# Changes to an antibody Fv against a Fis-like protein

The target is a putative Fis-like DNA-binding protein from Legionellales, possibly a single domain of it. The site is mostly helical, with adjoining loops, and mixes charged side chains with aromatic and aliphatic ones.

Target sequence: MTTIGNEAGDTTSSLAASVTQSVQKYFTELKGTDPVDLYQFVLEEIETPLFRAVMEHCKYNQSRAAIMLGISRGTLRTKLRRYFDDKYVGTRD

Starting Fv: VH: EVQLVQSGAEVKKPGSSVKVSCKASGGTFSDKAFSWVRQAPGQGLEWMGVINTDNGRTNYAQKFQGRVTITADESTSTAYMELSSLRSEDTAVYYCARGPGPSESLHSWGQGTLVTVSS VL: NFMLTQPHSVSESPGKTVTISCTRSSGDIELARVQWYQQRPGSAPTTVIYENNLRSSGVPDRFSGSIDSSSNSASLTISGLKTEDEADYYCQSSFFPGPYLVFGGGTKLTVL

Computed backbone of the complex, before any changes:
């Protein structure tokens, strides 16, 4: 993850700028070939660290994490299984 | 914990094809990326391609484009790799691997399948 | 395409610390995730580090991963070296955002 921009006179990059730059660089590396599944790849790169950070902060409490993320518990459980298998959804036995 | 069990060793003649299976258990099969990686004797790891079980889409390394076909059967939780027009240089151990999520990291590895191509 | 360059071999004594480097030839290493795999002789690879610095389940905390953007490289550090750590180690990265994976050439770790 890149640093969110700061107005204190530093040279900064925002998350948005980092995503833009990464996607533009990817287009350049493809040399005119169109990527497939670009939306999903970019989404996974962002959601994986986001959900990891929130679940660790919440001590694996799914209800608390869902409230913080502003999504339903069902949606959260689906995404947690998608990105982490059972790590946060029932592997803590 | 996810476990990947591959089919047994094979001896093949040049010009033929081989199909290696990789059965997953202990985790979800859907919405995952299953990669195939090979290792020739005394050599390093070489990525061959991947299937995303979310949408069935495949991506192949350019070196293998046209010779490799990767498929998946969700009903049996099994991924397959078929390599055609075999040459002696294709002698290698073939591994399947997948990550905990649908992309780029390989977290679980199969035991490997030795494919020997000899005349 | 890019390459990941690793030293061919490294060696160190039990109890010491070793660092294995992985340098990316083009593109910024920090913009893609780096994994590290361990392969003991005659065995399948196992994943020791994923997403730059996260340890796989069961991997001791004496294994650590790091990224140095200034040298465009990743490192695997193994402290408190044990004879059981003797293995080949591979780094791996990708084209971000995309499905294509690239492995480093591998490093043979010898524990003397």
């Amino acid at each position: 993850m890149t640093t969110i921009g700061n107005e204190a006179g530093d040279t900064t990059s925002s998350l948005a700028a980092s995503v833009t730059q990464s996607v533009q660089k990817y287009f350049t590396e493809l040399k005119g070939t169109d990527p497939v599944d670009l939306y999903q790849f970019v989404l996974e790169e962002i959601e994986t660290p986001l959900f990891r950070a929130v679940m660790e902060h919440c001590k694996y409490n799914q209800s608390r994490a869902a409230i913080m993320l502003g999504i339903s518990r069902g949606t959260l459980r689906t995404k947690l299984r998608r990105y982490f298998d059972d790590k946060y959804v029932g592997t803590r036995d | 914990e996810v476990q990947l069990v591959q089919s047994g060793a094979e001896v093949k003649k040049p010009g033929s094809s081989v199909k290696v299976s990789c059965k997953a258990s202990g985790g979800t099969f859907s919405d995952k990326a299953f990669s195939w990686v090979r290792q020739a004797p005394g050599q390093g790891l070489e990525w061959m391609g991947v299937i995303n079980t979310d949408n069935g889409r495949t991506n192949y390394a350019q070196k293998f484009q046209g010779r490799v076909t990767i498929t998946a059967d969700e009903s049996t939780s099994t991924a397959y790799m078929e390599l055609s027009s075999l040459r002696s240089e294709d002698t290698a151990v073939y591994y399947c691997a997948r990550g905990p999520g649908p992309s780029e990291s390989l977290h679980s590895w199969g035991q490997g399948t030795l494919v020997t191509v000899s005349s | 395409n890019f390459m990941l360059t690793q030293p061919h071999s490294v060696s160190e004594s039990p109890g010491k610390t070793v660092t294995i480097s992985c340098t990316r030839s083009s593109g910024d290493i920090e913009l893609a995730r780096v994994q590290w795999y361990q392969q003991r002789p005659g065995s399948a690879p196992t994943t020791v580090i994923y997403e730059n610095n996260l340890r796989s389940s069961g991997v001791p905390d004496r294994f650590s991963g790091s990224i140095d953007s200034s040298s465009n490289s990743a490192s695997l550090t193994i402290s408190g070296l044990k004879t059981e750590d003797e293995a080949d180690y591979y780094c791996q990265s990708s084209f971000f955002p995309g499905p294509y994976l690239v492995f480093g050439g591998g490093t043979k770790l010898t524990v003397l």

Binder residues carry H: for the heavy chain or L: for the light chain, and target residues have no prefix. Numbering runs sequentially along each chain, without an antibody scheme. Nothing here is measured: the structures are predictions, and each effect on binding is judged from how a model scores the interface. Every mutant is built from and compared with the baseline, the best design so far.

## R to K at position L:33

This mutant scores level with the baseline and is not kept. In CDR-L1, L:R33 forms a salt bridge with E45 and a hydrogen bond to its backbone. Lysine keeps the bridge and loses the hydrogen bond, which suggests that the positive charge is the more useful feature.

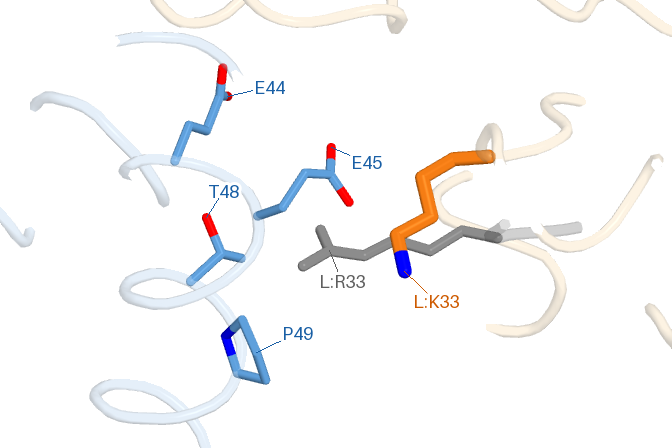
R (gray) to K (orange) at position L:33, with target residues E44, E45, T48 and P49 in blue. These views use one predicted model apiece and draw its polar contacts as dashes; the text follows the consensus of the predictions, so the two can differ.

## R to D at position L:33

Aspartate at the same position scores far below the baseline. The model cannot place this mutant reliably, so its contacts are unknown. The change probably replaces the attraction between L:R33 and E45 with repulsion between acids.

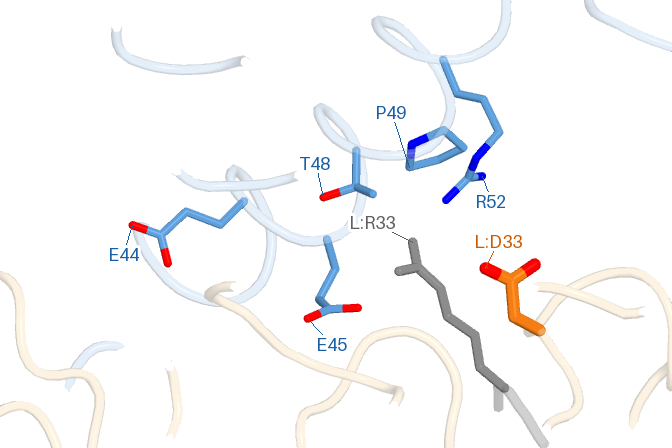
R to D at position L:33, with target residues E44, E45, T48, P49 and R52.

## K to E at position H:32

This charge reversal in CDR-H1 scores far below the baseline. H:K32 donates hydrogen bonds to the backbone of R81 and R82 and forms a salt bridge with D85. No dependable pose emerges for the mutant, but a glutamate side chain can fill neither role and may repel D85.

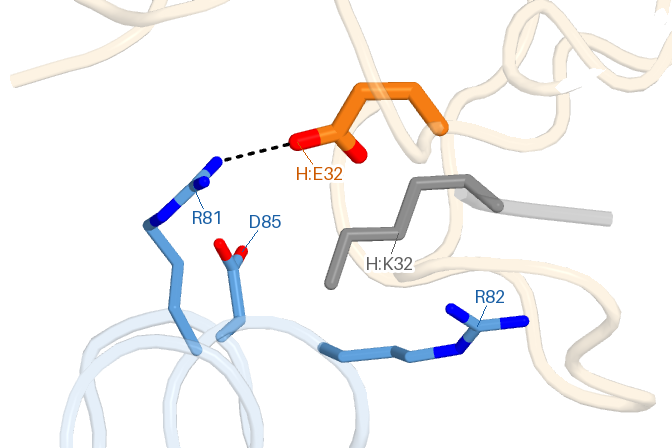
K to E at position H:32, beside target residues R81, R82 and D85.

## K to Q at position H:32

Glutamine also scores far below the baseline, again with an uncertain pose. It could donate hydrogen bonds as lysine does, but has no charge to pair with D85. Since a neutral residue fails along with an acidic one, the position seems to need the positive charge itself.

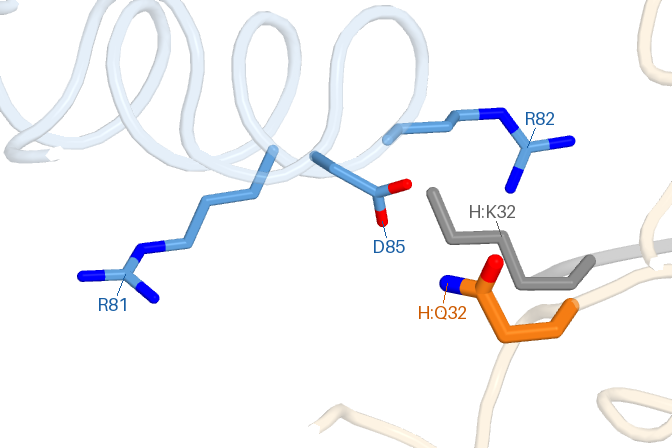
K to Q at position H:32, with the mutant overlaid on the baseline pose near target residues R81, R82 and D85.

## P to H at position H:100

With histidine here in CDR-H3, the design scores about even with the baseline, and proline stays. H:P100 rests against F84, whereas histidine lies against R82, Y83 and D85 and hydrogen-bonds to the R82 backbone. The added contacts bring no clear advantage, perhaps because they come at the cost of proline's rigidity.

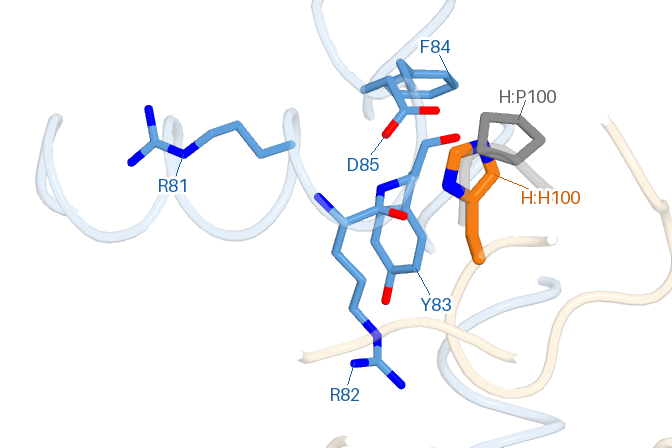
P to H at position H:100, with the old binder overlaid on the new pose beside target residues R81 through D85.

## G to P at position H:101

The mutant scores far above the baseline and takes its place. H:G101 makes a backbone-to-backbone hydrogen bond with Y83. Proline gives that up and sets its ring against E44, R82 and Y83. Elsewhere, H:P102 gains contact with E45 and L:L31 with Y26, while L:F96 leaves S22 and H:D54 comes near the like-charged E44. A plausible reading is that proline adds contact surface and stiffens CDR-H3 in a shape that suits the site.

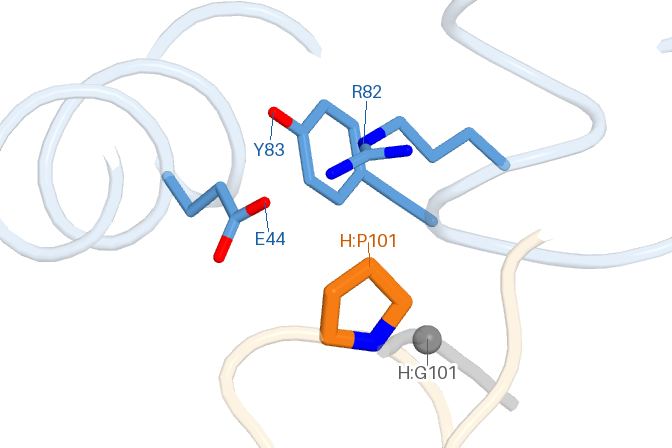
G to P at position H:101, with the old binder overlaid on the new pose near target residues E44, R82 and Y83.

## K to Q at position H:32, with H:P101

Repeated in this background, the change to glutamine scores far below the baseline. Here lysine hydrogen-bonds to the R81 backbone and pairs with D85, while the mutant has no trustworthy placement. The proline in CDR-H3 apparently cannot make up for losing this lysine.

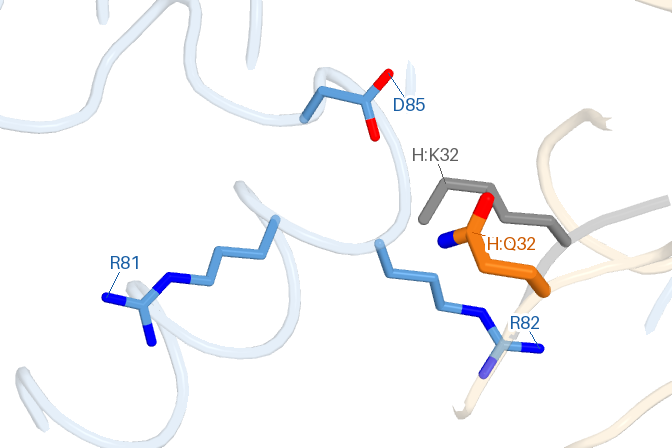
K to Q at position H:32, shown with target residues R81, R82 and D85.

## L to I at position L:31

Isoleucine in this CDR-L1 position scores below the baseline. L:L31 lies along a target helix, touching S22, K25, Y26 and E29. Isoleucine reaches only K25 and Y26, and the backbone of L:D28 loses its hydrogen bond to E29. The side chains are equal in size, so shape is the likely cause: isoleucine branches closer to the backbone.

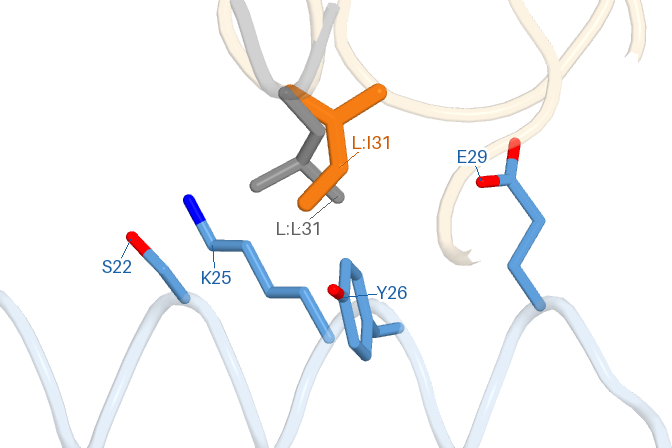
L to I at position L:31, facing target residues S22, K25, Y26 and E29.

## P to N at position H:101

Replacing this proline with asparagine gives a mutant that scores far below the baseline. The ring that meets E44, R82 and Y83 is gone, and the predicted complex is too uncertain to read. A flexible polar residue may fail to hold the loop as proline does.

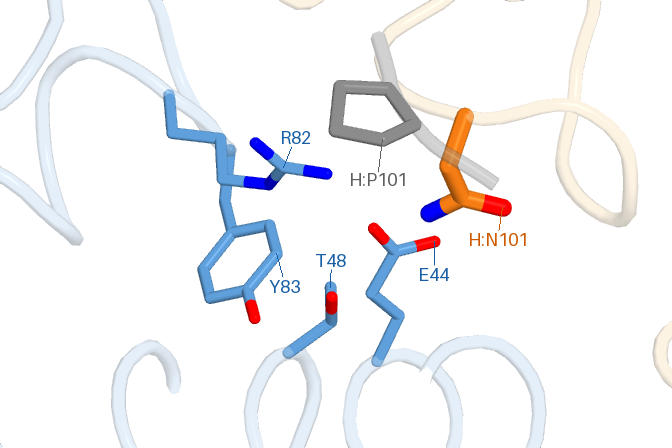
P to N at position H:101, among target residues E44, T48, R82 and Y83.

## P to Y at position H:102

Tyrosine scores above the baseline and is carried forward. H:P102 touches F41, E44 and E45, while the larger tyrosine lies against D37, Q40 and F41. Contacts also form between L:R33 and E45, L:P97 and L38, and L:P99 and V36. H:P101 loses E44 and Y83, and H:D54 is no longer close to E44. The gain may come from the broad aromatic surface, from reduced repulsion between those acids, or from the wider resettling.

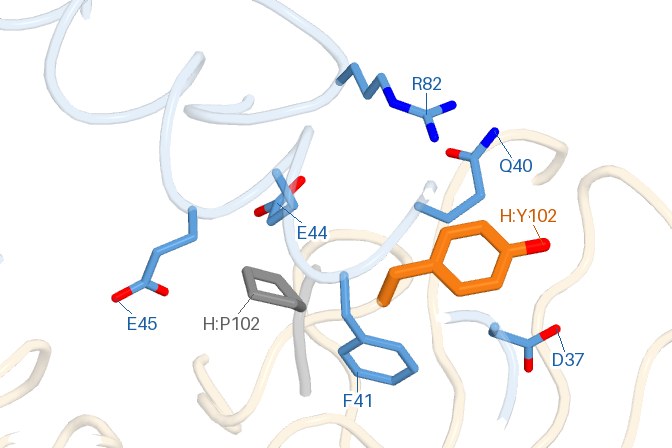
P to Y at position H:102, with target residues D37, Q40, F41, E44 and E45.

## R to K at position L:33, with H:P101 and H:Y102

Lysine again scores on a par with the baseline, so arginine remains. L:R33 now both leans on E45 and forms a salt bridge with it, and lysine retains just the bridge. This supports the idea that charge matters more here than side-chain shape.

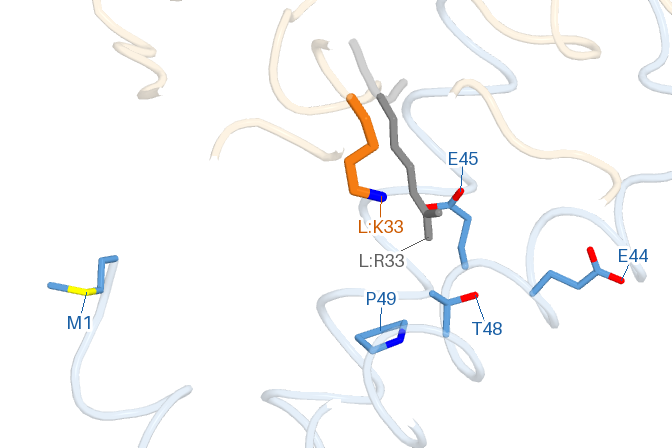
R to K at position L:33, near target residues E44, E45, T48 and P49.

## L to F at position L:31

The phenylalanine mutant scores below the baseline. Leucine contacts K25 and Y26 in this background, and the aromatic ring shifts to Y26 and E29. The close contacts of L:R33 with E45, L:P97 with L38 and L:P99 with V36 disappear, and H:D54 approaches E44 again. As with isoleucine, being hydrophobic seems insufficient without leucine's shape.

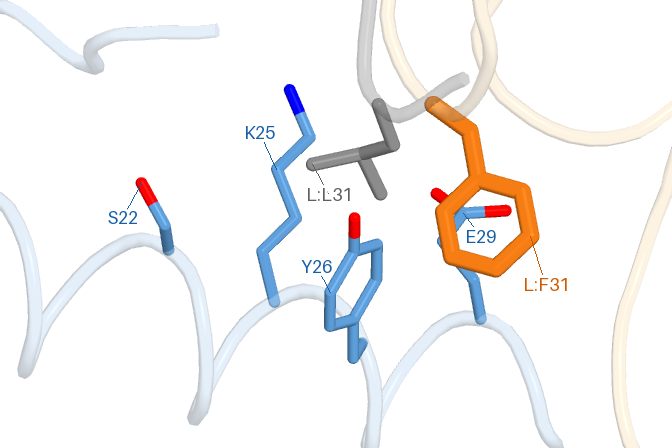
L to F at position L:31, alongside target residues S22, K25, Y26 and E29.

## L to F at position L:54

This change in CDR-L2 scores about the same as the baseline and is set aside. Both leucine and phenylalanine rest against R52, though L:R33 fits less closely against E45 in the mutant. The long side chain of R52 appears to accept either hydrophobic partner.

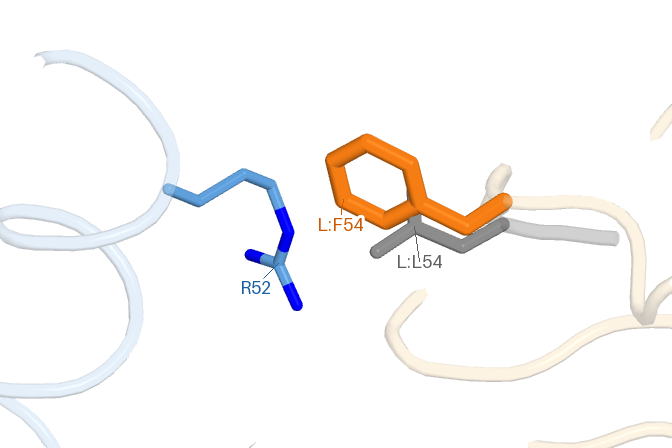
L to F at position L:54, next to target residue R52.

## P to M at position L:97

Methionine in CDR-L3 scores level with the baseline, which keeps its proline. L:P97 touches Y26, L38 and F41. Methionine retains Y26 and L38, loses F41 and extends to S22, V23 and V42. Both suit this largely nonpolar patch, and the contacts do not explain why the longer reach brings no gain.

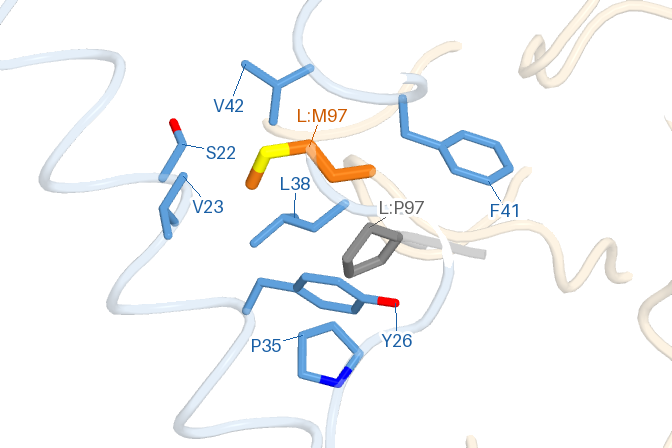
P to M at position L:97, with target residues S22, V23, Y26, L38, F41 and V42.

## P to D at position H:101

With aspartate here, the design scores far below the baseline. Proline lies against R82, and aspartate forms a salt bridge with that same residue, while L:P99 loses contact with V36. The charge pair looks attractive, but it probably cannot replace the constraint that proline puts on the loop.

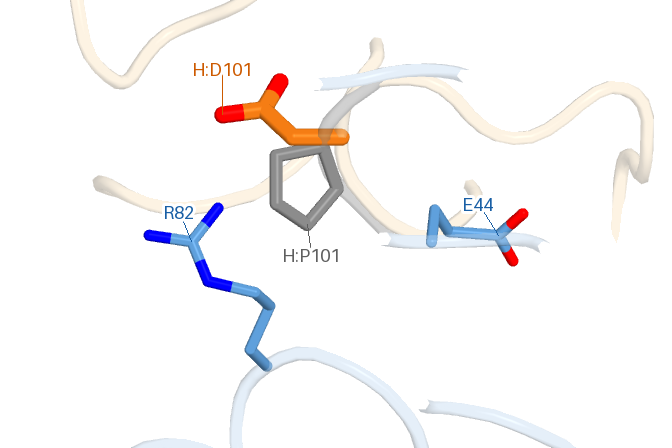
P to D at position H:101, near target residues E44 and R82.

## G to I at position L:98

This mutant scores above the baseline and replaces it. L:G98 only grazes V36 and F41, whereas isoleucine settles against L30 and P35. In the heavy chain, H:V2 gains contact with D85 and H:R57 with V36, and H:N55 hydrogen-bonds to D37. L:P99 leaves V36, and L:R33 sits less snugly against E45. Covering nonpolar surface beyond glycine's reach likely helps, although the heavy-chain contacts may contribute too.

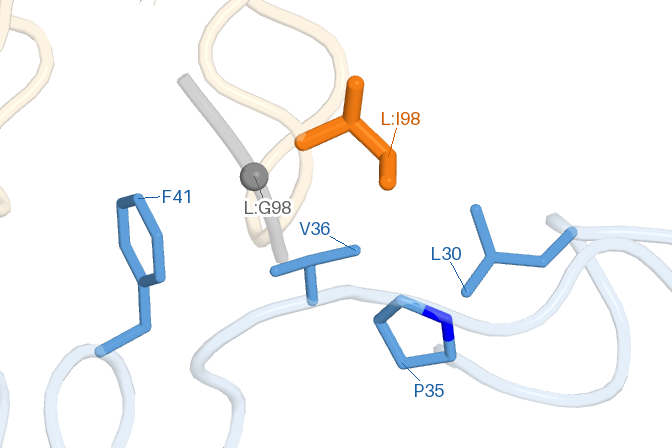
G to I at position L:98, with target residues L30, P35, V36 and F41.

## P to E at position H:101

Glutamate scores far below the baseline and is dropped. Where proline sits against R82, glutamate only brushes E44 and R82, and a salt bridge gained between H:K32 and D85 does not compensate. Glycine, asparagine, aspartate and glutamate all trail proline by a wide margin, which points to the value of its compact, rigid ring.

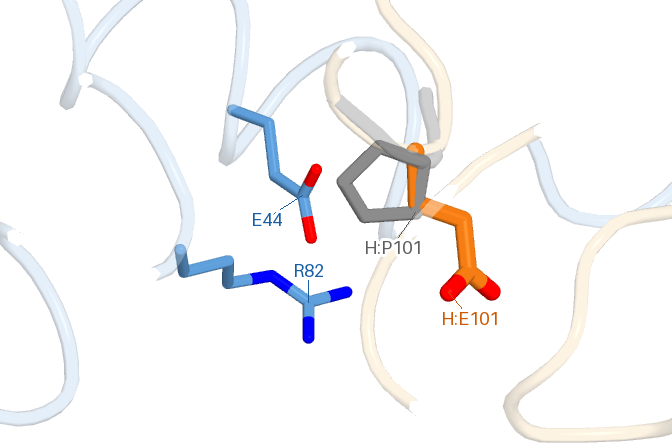
P to E at position H:101, beside target residues E44 and R82.

## The design with H:P101, H:Y102 and L:I98

The best design of the series carries G to P at position H:101, P to Y at position H:102 and G to I at position L:98. It scores far above the starting Fv, and its interface is predicted with confidence.

Final Fv: VH: EVQLVQSGAEVKKPGSSVKVSCKASGGTFSDKAFSWVRQAPGQGLEWMGVINTDNGRTNYAQKFQGRVTITADESTSTAYMELSSLRSEDTAVYYCARGPPYSESLHSWGQGTLVTVSS VL: NFMLTQPHSVSESPGKTVTISCTRSSGDIELARVQWYQQRPGSAPTTVIYENNLRSSGVPDRFSGSIDSSSNSASLTISGLKTEDEADYYCQSSFFPIPYLVFGGGTKLTVL

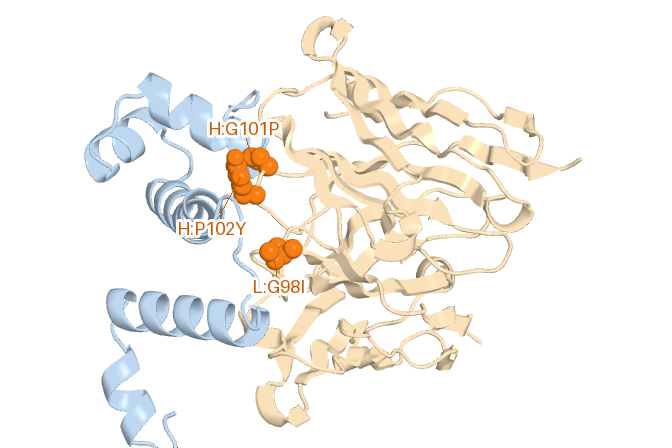
The whole final complex, with the target in pale blue, the binder in pale orange and the side chains that differ from the start as orange spheres.

## What the predictions favor for this target

The predictions favor matched charges across the site. They call for lysine at H:32, near the R81 backbone and D85, and either arginine or lysine at L:33, opposite E45. The final model also pairs H:D54 with R82, H:R57 with D37, H:R98 with D85 and L:E51 with R52, although no mutant tests these.

For close fit, they favor proline at H:101 against R82, tyrosine at H:102 over Q40 and F41, leucine at L:31 along K25 and Y26, and a nonpolar side chain such as isoleucine at L:98 against L30 and P35. There is more latitude at H:100, L:54 and L:97, which accept histidine, phenylalanine and methionine respectively.

The choices to avoid are an acid at H:32 or L:33, neutral glutamine at H:32, and isoleucine or phenylalanine at L:31. At H:101, the predictions disfavor glycine and every polar residue tried, even one that forms a salt bridge.